A binder for this site had to accommodate two kinds of chemistry side by side: a spread of carboxylates, which are costly to bury without partners, and exposed methionine and phenylalanine side chains, which offer nonpolar contact. The target was the cellobiose-specific IIB component of a PTS system from the Terrabacteria group, and the binder was a nanobody. No experiment stands behind this account; every structure and binding outcome was computed.

Target sequence: MKLLLACAAGMSTSILVKKINDAALDEGIEIAVQAVPVTEALEIGNAWDVVLLGPQVAFKLKQFQETLNVPVAVIPSMDYARGDGEAVLEFAHEMYNDSK

Starting nanobody sequence: QVQLQESGGGLVMTGGSLRLSCAVSGRIDDSYSMAWFRQAPGKEREFVSGMRLGSGRTYSADSVKDRFTISRDKTKNTVYLQMNSLKPEDTAVYYCAALSRRLGGDFGVPEGMAYWGQGTQVTVSS

Backbone model:
């Protein structure tokens, strides 16, 4: 699964990217995860399987859903604030499976 | 459209138990998350417990995590909140709420939920 994270500040999501990768390794799931600024995510998002927006850019959701052909959702602030890589991985995997 | 109806509220003594029900009508799929919120007089609405319907992952506020349990009956399209060891500070109107990840919003934040029930009163007396 190719997971793209879109955020306003890439530094804070790099920690979350690491935690998602750690959770995937622990579960034996193959994943590619990258975090980019929200403007870049809109440009490249169709090359990915799932796009997740950070809660700080949640207002962009409709624009992403109208522009991209892949599933787009907002990371719950509860999971984002805790840096819960397992919860975010599970959330993205549900979206990926639902989109097939 | 999704419609939510709470039931099971009432008056109970300290230390007692209640089970709240949230009946869901309309189309609900695995993209949805369900949550219970409560609002005591003069206070803001606060998150109590929630569940992602796809994975079954549950969430609980620290103040209730050892006493309240969220569950779901898929066949009845109903979500429950089992409340044990009730205290006077649990007195509030309890609301069921729903959010699909497709609609945006923010699960667990009152302003981020998409659908609300009308609420059911829980009163815990000493």
């Amino acid at each position: 699964m190719k997971l793209l994270l879109a955020c306003a500040a890439g530094m804070s999501t790099s920690i979350l990217v690491k935690k998602i990768n750690d959770a995937a390794l622990d579960e034996g799931i193959e994943i590619a995860v990258q975090a980019v600024p929200v403007t870049e995510a809109l440009e490249i998002g169709n090359a990915w399987d799932v796009v997740l927006l950070g809660p700080q850019v949640a207002f962009k959701l409709k624009q992403f859903q109208e522009t991209l052909n892949v599933p787009v959702a907002v990371i719950p602030s509860m999971d984002y604030a805790r840096g819960d890589g397992e919860a975010v991985l599970e959330f993205a995997h549900e979206m990926y499976n639902d989109s097939k | 459209q999704v419609q939510l109806q709470e039931s099971g509220g009432g008056l109970v003594m300290t230390g007692g138990s209640l089970r709240l029900s949230c009946a869901v009508s309309g189309r609900i799929d695995d993209s949805y998350s369900m949550a219970w919120f409560r609002q005591a007089p003069g206070k803001e609405r606060e998150f109590v417990s929630g569940m992602r319907l796809g994975s079954g992952r549950t969430y609980s506020a620290d103040s209730v995590k050892d006493r309240f349990t969220i569950s779901r009956d898929k066949t009845k399209n109903t979500v429950y909140l089992q409340m044990n060891s009730l205290k006077p500070e649990d007195t509030a109107v309890y609301y069921c709420a729903a959010l699909s990840r497709r609609l945006g919003g923010d699960f667990g934040v009152p302003e981020g939920m998409a659908y609300w029930g009308q609420g059911t009163q829980v009163t815990v007396s000493s």

Numbering ran sequentially along each chain, without an antibody scheme. In the starting model, the nanobody's CDR2 faced target Asp79, Glu90 and Glu94, its CDR3 stretched from target Asp98 to Ser77, and its framework Phe47 rested on target Met78. Each variant was built from and compared with the best design so far, initially the starting nanobody.

For the variant carrying Ser33 to Pro in CDR1 with Arg101 to Ile and Met113 to Leu in CDR3, predicted affinity declined sharply. No reliable complex emerged. Only Arg101 had made steady contacts, lying against target Ala73, Phe91 and Met95 and pairing with Asp98, but proline could also have disturbed CDR1.

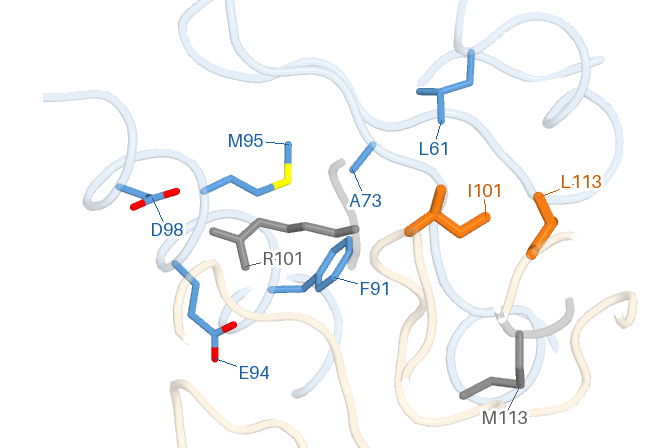
Arg101 to Ile and Met113 to Leu, overlaid on the earlier pose near target Phe91, Met95 and Asp98, with old side chains gray, new ones orange and target residues blue. Dashes in these pictures mark polar contacts in a single prediction; the description keeps to bonds found in a majority of the models.

Modeling suggested that Arg101 to Glu, Gly104 to Ser and Phe107 to Tyr, all in CDR3, greatly loosened binding. The pose became uncertain. Glu101 would have faced target Asp98 with a like charge, a plausible penalty, although the other mutations altered residues adjoining target Leu61 and Met78.

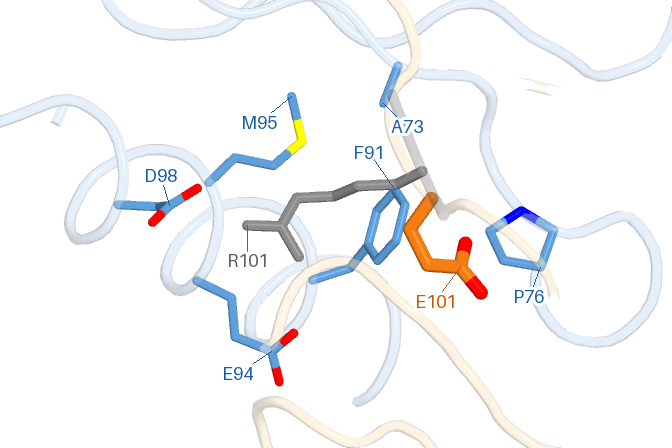
Arg101 to Glu, overlaid on the earlier pose near target Phe91, Glu94 and Asp98.

With Arg52 to Tyr, Ser55 to Asn and Tyr59 to Met in CDR2, the predicted grip was far looser than before. No placement was convincing. The mutations removed the Arg52 charge that paired with target Asp79 and Glu90, along with the hydroxyls of Ser55 and Tyr59, residues that had hydrogen-bonded to the same acidic patch.

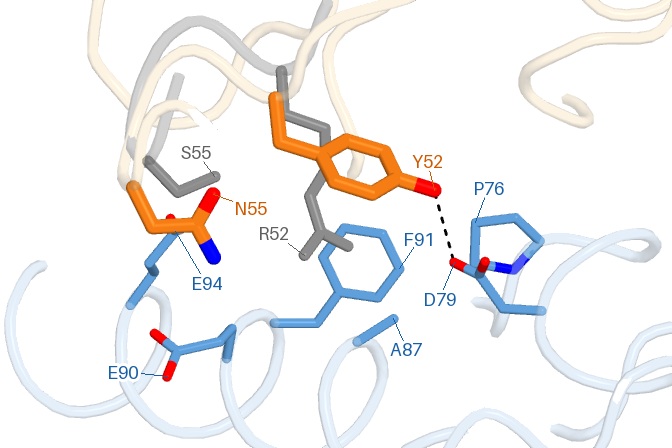
Arg52 to Tyr and Ser55 to Asn beside target Asp79, Glu90 and Glu94.

With Arg101 to Lys, Asp106 to Tyr and Gly108 to Arg, the binder was predicted to grip much worse. Its position was unresolved. Lysine preserved the charge at 101, but Tyr106 replaced a residue hydrogen-bonded to target Ser77, and Arg108 put bulk and charge beside target Met78.

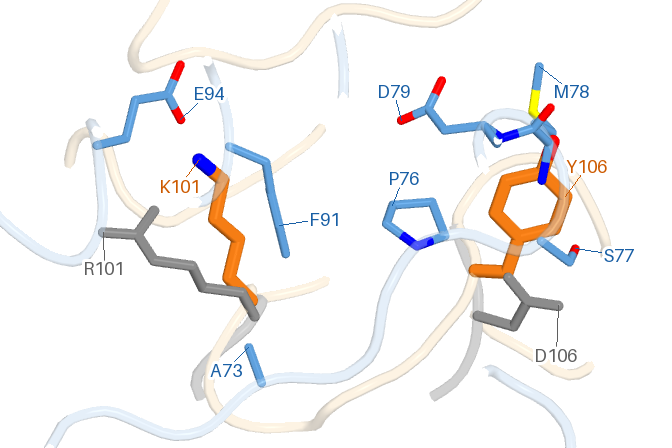
Asp106 to Tyr and Arg101 to Lys, overlaid on the earlier pose near target Ser77, Met78 and Phe91.

Predicted affinity for the Ser55 to Glu, Arg57 to Lys and Phe107 to Met variant went down steeply. The model settled on no dependable pose. Ser55 had hydrogen-bonded to target Glu90 and Glu94, so a carboxylate there was probably repelled. The Arg57 salt bridge to target Glu90 and the Phe107 contact with target Met78 may also have suffered.

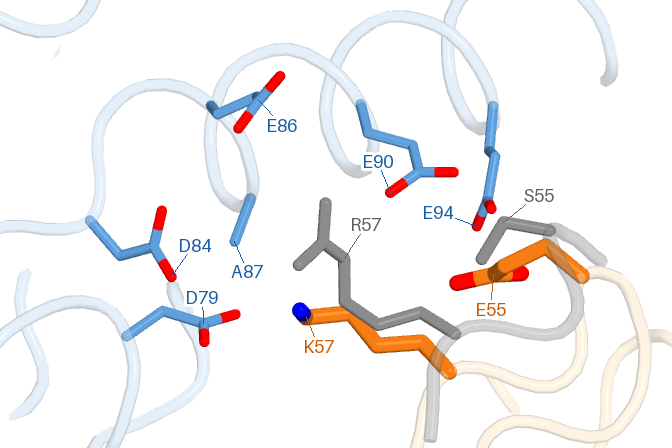
Ser55 to Glu and Arg57 to Lys beside target Glu90 and Glu94.

For modeled binding, the combination of Arg52 to Leu, Arg102 to Asn and Leu103 to Thr was detrimental. Leu52 still touched target Phe91 but could not form salt bridges to Asp79 and Glu90. Asn102 lost the links to target Gln65 and Asp98, and Thr103 made no lasting contact. Hydrogen bonds from the binder's Ser55 and Asp106 also disappeared, suggesting a broadly weakened polar network.

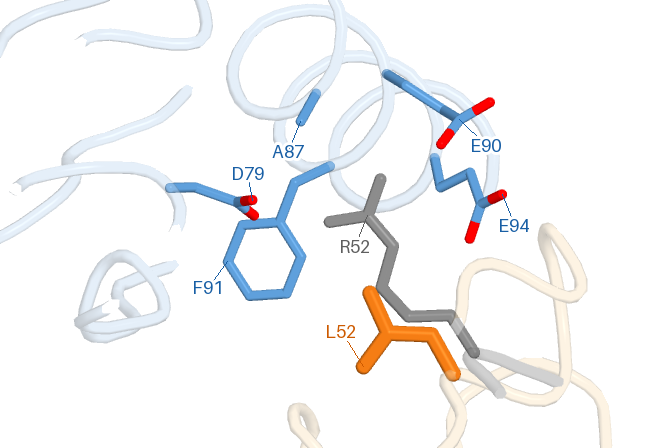
Arg52 to Leu among target Asp79, Glu90 and Phe91.

For the Val109 to Asp variant, computed affinity declined. This CDR3 valine had only grazed target Ser77, and the aspartate found no steady partner. The binder's Arg57 gained a salt bridge to target Asp84, while its Ser55 lost a hydrogen bond to Glu90. Added negative charge may have been unwelcome near an acidic surface, but the contacts gave no clear cause.

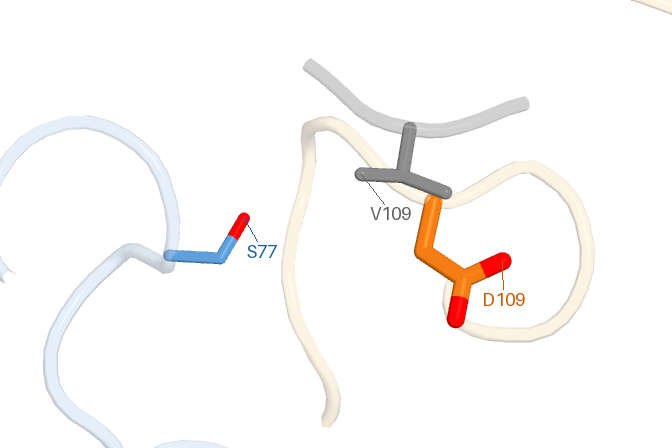
Val109 to Asp near target Ser77.

The modeled complex suggested that Arg101 to Gln loosened binding. Glutamine kept the contact with target Phe91 but gave up Ala73, Met95 and the salt bridge to Asp98. A shorter, neutral, polar side chain apparently replaced neither the charge of arginine nor its nonpolar reach.

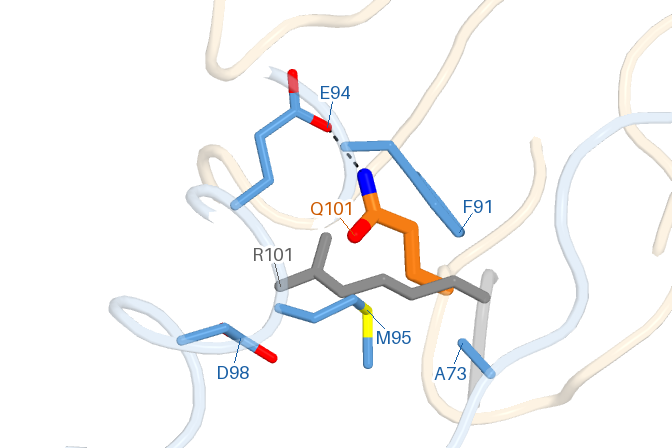
Arg101 to Gln near target Phe91, Met95 and Asp98.

The Gly108 to Ala variant's predicted grip was tighter than before. Alanine only brushed target Ser77 and Met78, yet contacts shifted along CDR3: the Leu103 backbone bonded to target Gln65, Gly104 formed a main-chain hydrogen bond with Val74 in a target strand, and Asp106 met target Pro76. The methyl group may have favored a better-seated loop, outweighing the loss of bonds from Arg52 to target Asp79 and Ala87 and from Ser55 to Glu90. Ala108 was carried forward.

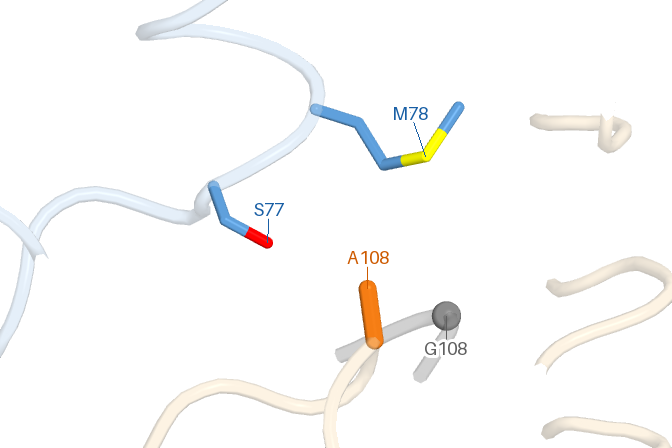
Gly108 to Ala beside target Ser77 and Met78.

With Arg57 to Tyr, Arg101 to Tyr and Asp106 to Ser, the binder was expected to grip far worse. No credible complex was obtained. Arg57 had by then paired with target Asp84 and Glu90, and Arg101 with Glu94 and Asp98. Tyrosine could sustain none of these salt bridges, and Ser106 may have been too short to preserve the bonds to target Ser77.

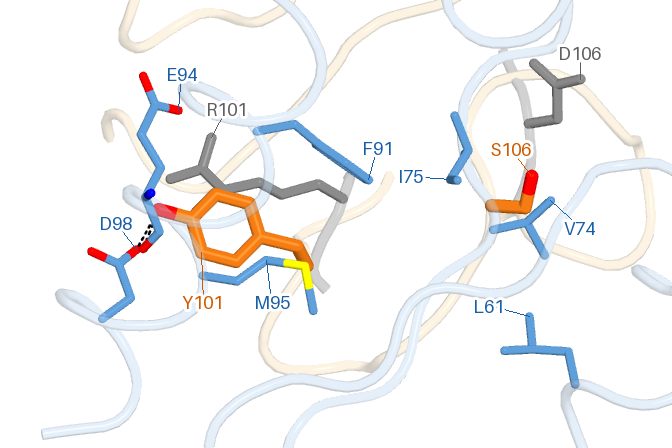
Arg101 to Tyr and Asp106 to Ser near target Val74, Phe91, Glu94 and Asp98.

Predicted affinity for the Arg101 to Leu, Leu103 to Gly and Ala114 to Asp variant went up. Leu101 gave up the salt bridges but nestled against target Phe91, Glu94, Met95 and Asp98, suggesting that nonpolar fit could substitute for charge. Gly103 kept the backbone bond to target Gln65, and Asp114 made no steady contact. Ser55 and Arg102 regained bonds to target Glu90 and Gln65, respectively. All three mutations were retained, with their individual contributions unresolved.

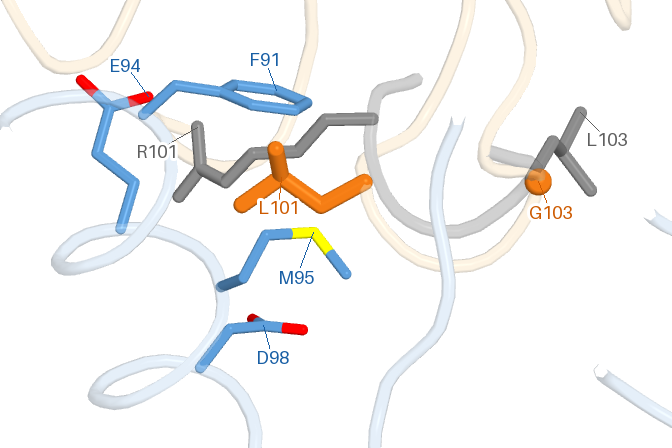
Arg101 to Leu and Leu103 to Gly with target Phe91, Glu94, Met95 and Asp98.

As far as computed binding went, Ala108 to Leu, Gly112 to Asn and Met113 to Leu were jointly beneficial. Leu108, like the alanine before it, lay against target Met78 and may have covered it more fully. Asn112 and Leu113 had no steady target partners, and some packing of Asp106 against target Ser77 and Phe107 against Pro76 was lost, so the contacts did not readily explain the gain. This variant became the best design so far.

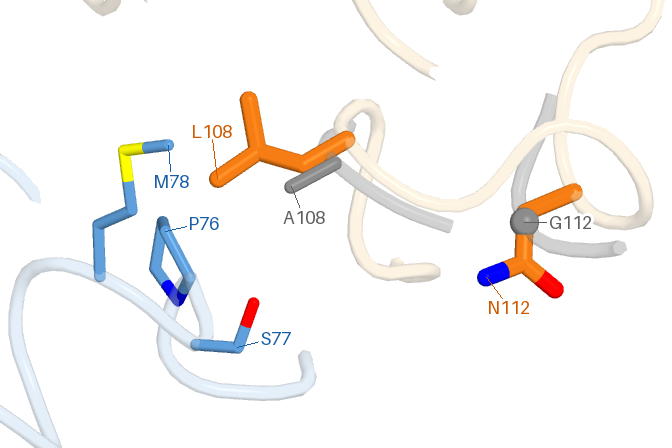
Ala108 to Leu and Gly112 to Asn with target Pro76, Ser77 and Met78.

For the Arg52 to Leu, Gly54 to His and Gly104 to Met variant, predicted affinity fell markedly. The binder could not be placed with confidence. Arg52 had bridged target Asp79, Glu90 and Glu94, which leucine could not do. The new side chains at 54 and 104 may also have crowded target Glu94 and Val74.

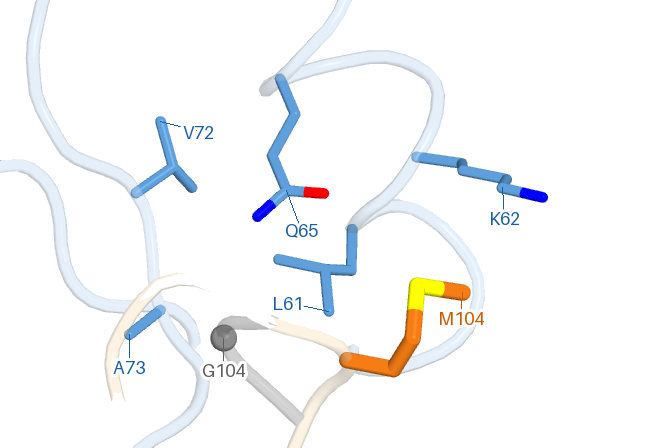
Gly104 to Met, overlaid on the earlier pose near target Leu61, Gln65 and Ala73.

Modeling indicated that Leu101 to Arg, Gly103 to Pro and Gly104 to Ile substantially loosened binding. No trustworthy pose remained. Arginine had been compatible with binding in earlier models, which cast suspicion on the glycine replacements. Proline restricts the backbone and isoleucine branches close to it, so either could have disrupted the main-chain bonds to target Gln65 and Val74.

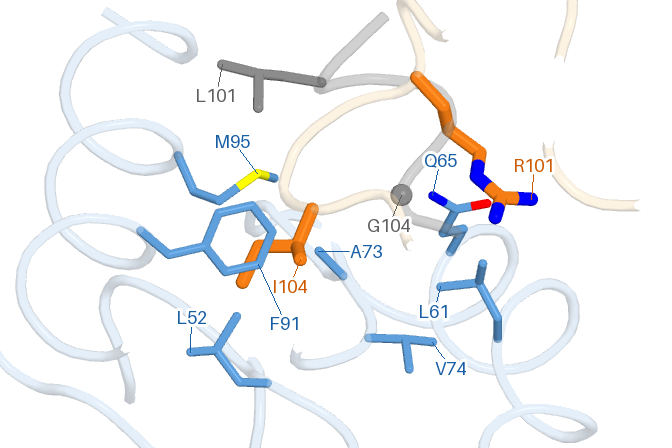
Gly104 to Ile and Leu101 to Arg, overlaid on the earlier pose near target Gln65, Val74 and Phe91.

The Arg102 to Tyr variant's modeled grip was much looser than before. Tyrosine kept the backbone bond to target Gln65, touched Met95 and hydrogen-bonded to Asp98, but the salt bridge was gone. Backbone bonds from Ser55 to target Glu94 and from Gly103 to Gln65 also vanished. With leucine at 101, Arg102 had supplied the remaining countercharge for target Asp98, and a neutral hydroxyl appeared to be a poor substitute.

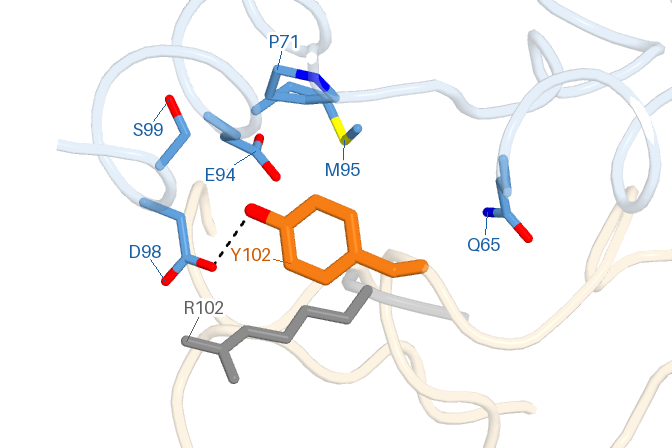
Arg102 to Tyr near target Gln65, Met95 and Asp98.

With Tyr59 to Gln, Gly105 to His and Leu108 to Phe, the binder was predicted to grip far worse. Its pose was indeterminate. Gln59 lacked the ring that had covered target Met78 and Asp79, while His105 added bulk near target Leu61 and Val74. Phe108 may have fitted target Met78 less well than leucine.

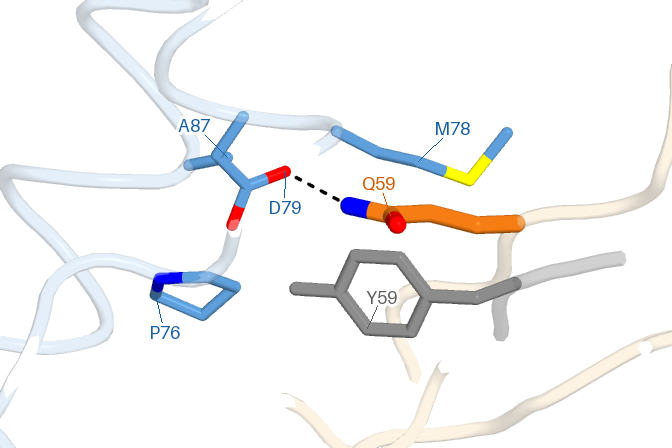
Tyr59 to Gln near target Met78 and Asp79.

Predicted affinity for the Ser55 to Thr, Arg57 to Asn and Leu108 to Lys variant dropped considerably. No well-defined complex formed in the model. Threonine preserved a hydroxyl, but Asn57 could not form salt bridges to target Asp84 and Glu90, and Lys108 brought charge to the nonpolar target Met78.

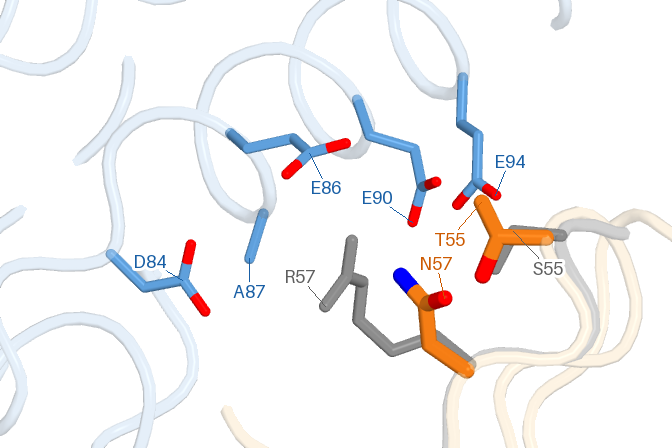
Ser55 to Thr and Arg57 to Asn, overlaid on the earlier pose near target Asp84, Glu90 and Glu94.

For expected binding, Gly54 to Ile, Ser55 to Asn and Tyr59 to Phe were together strongly detrimental. The binding mode was again uncertain. Phe59 lacked the hydroxyl for bonding to target Asp79, and the larger residues at 54 and 55 may have upset the close fit against target Glu90 and Glu94.

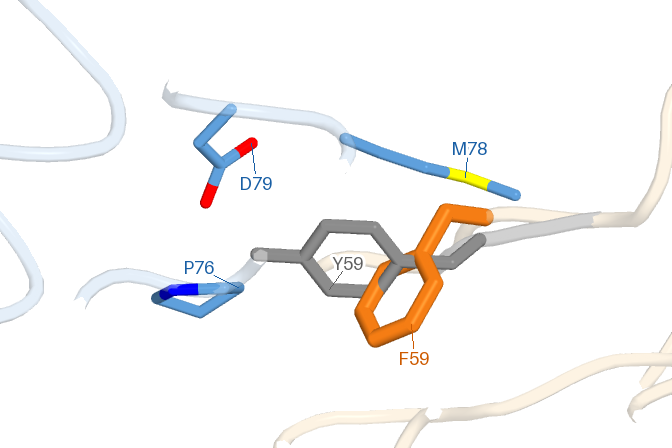
Tyr59 to Phe, overlaid on the earlier pose near target Pro76, Met78 and Asp79.

The best design overall carried Arg101 to Leu, Leu103 to Gly, Gly108 to Leu, Gly112 to Asn, Met113 to Leu and Ala114 to Asp, all in CDR3. It had a confidently modeled interface and was predicted to bind far better than the starting nanobody.

Final sequence: QVQLQESGGGLVMTGGSLRLSCAVSGRIDDSYSMAWFRQAPGKEREFVSGMRLGSGRTYSADSVKDRFTISRDKTKNTVYLQMNSLKPEDTAVYYCAALSLRGGGDFLVPENLDYWGQGTQVTVSS

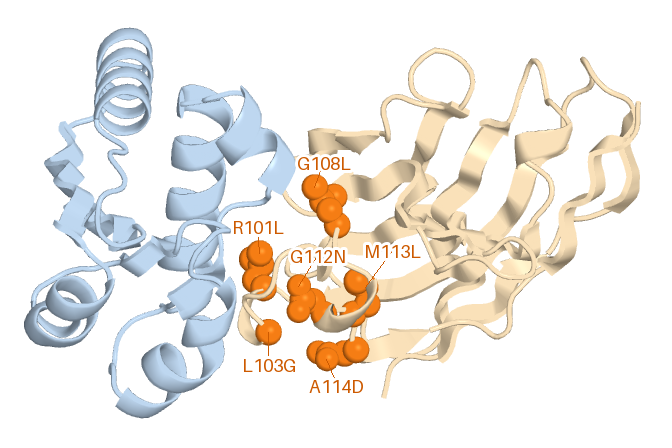
The whole final complex, with the target pale blue, the binder pale orange and side chains differing from the start as orange spheres.

The predictions favored a binder that met the target's acids with positive charges and hydroxyls: Arg52 for target Asp79, Glu90 and Glu94, Arg57 for Asp84 and Glu90, Arg102 for Asp98, Ser55 for Glu90 and Glu94, and Tyr59 for Asp79. Of these binder residues, only Arg102 was tested alone. Nonpolar contact came from Phe47, Tyr59 and Leu108 around target Met78, and from Leu101 beside target Met95. Position 101 accommodated arginine or leucine, whereas glutamine was disfavored. The models also favored glycines at 103 and 104, whose backbones bonded to target Gln65 and Val74, and Asp106 against target Pro76 and Ser77. They argued against neutralizing the arginines at 52, 57 and 102, introducing acids at 55, 101 or 109, placing positive charge at 108, or adding bulk at 54, 104 or 105, although most of these cautions rested on combined mutations.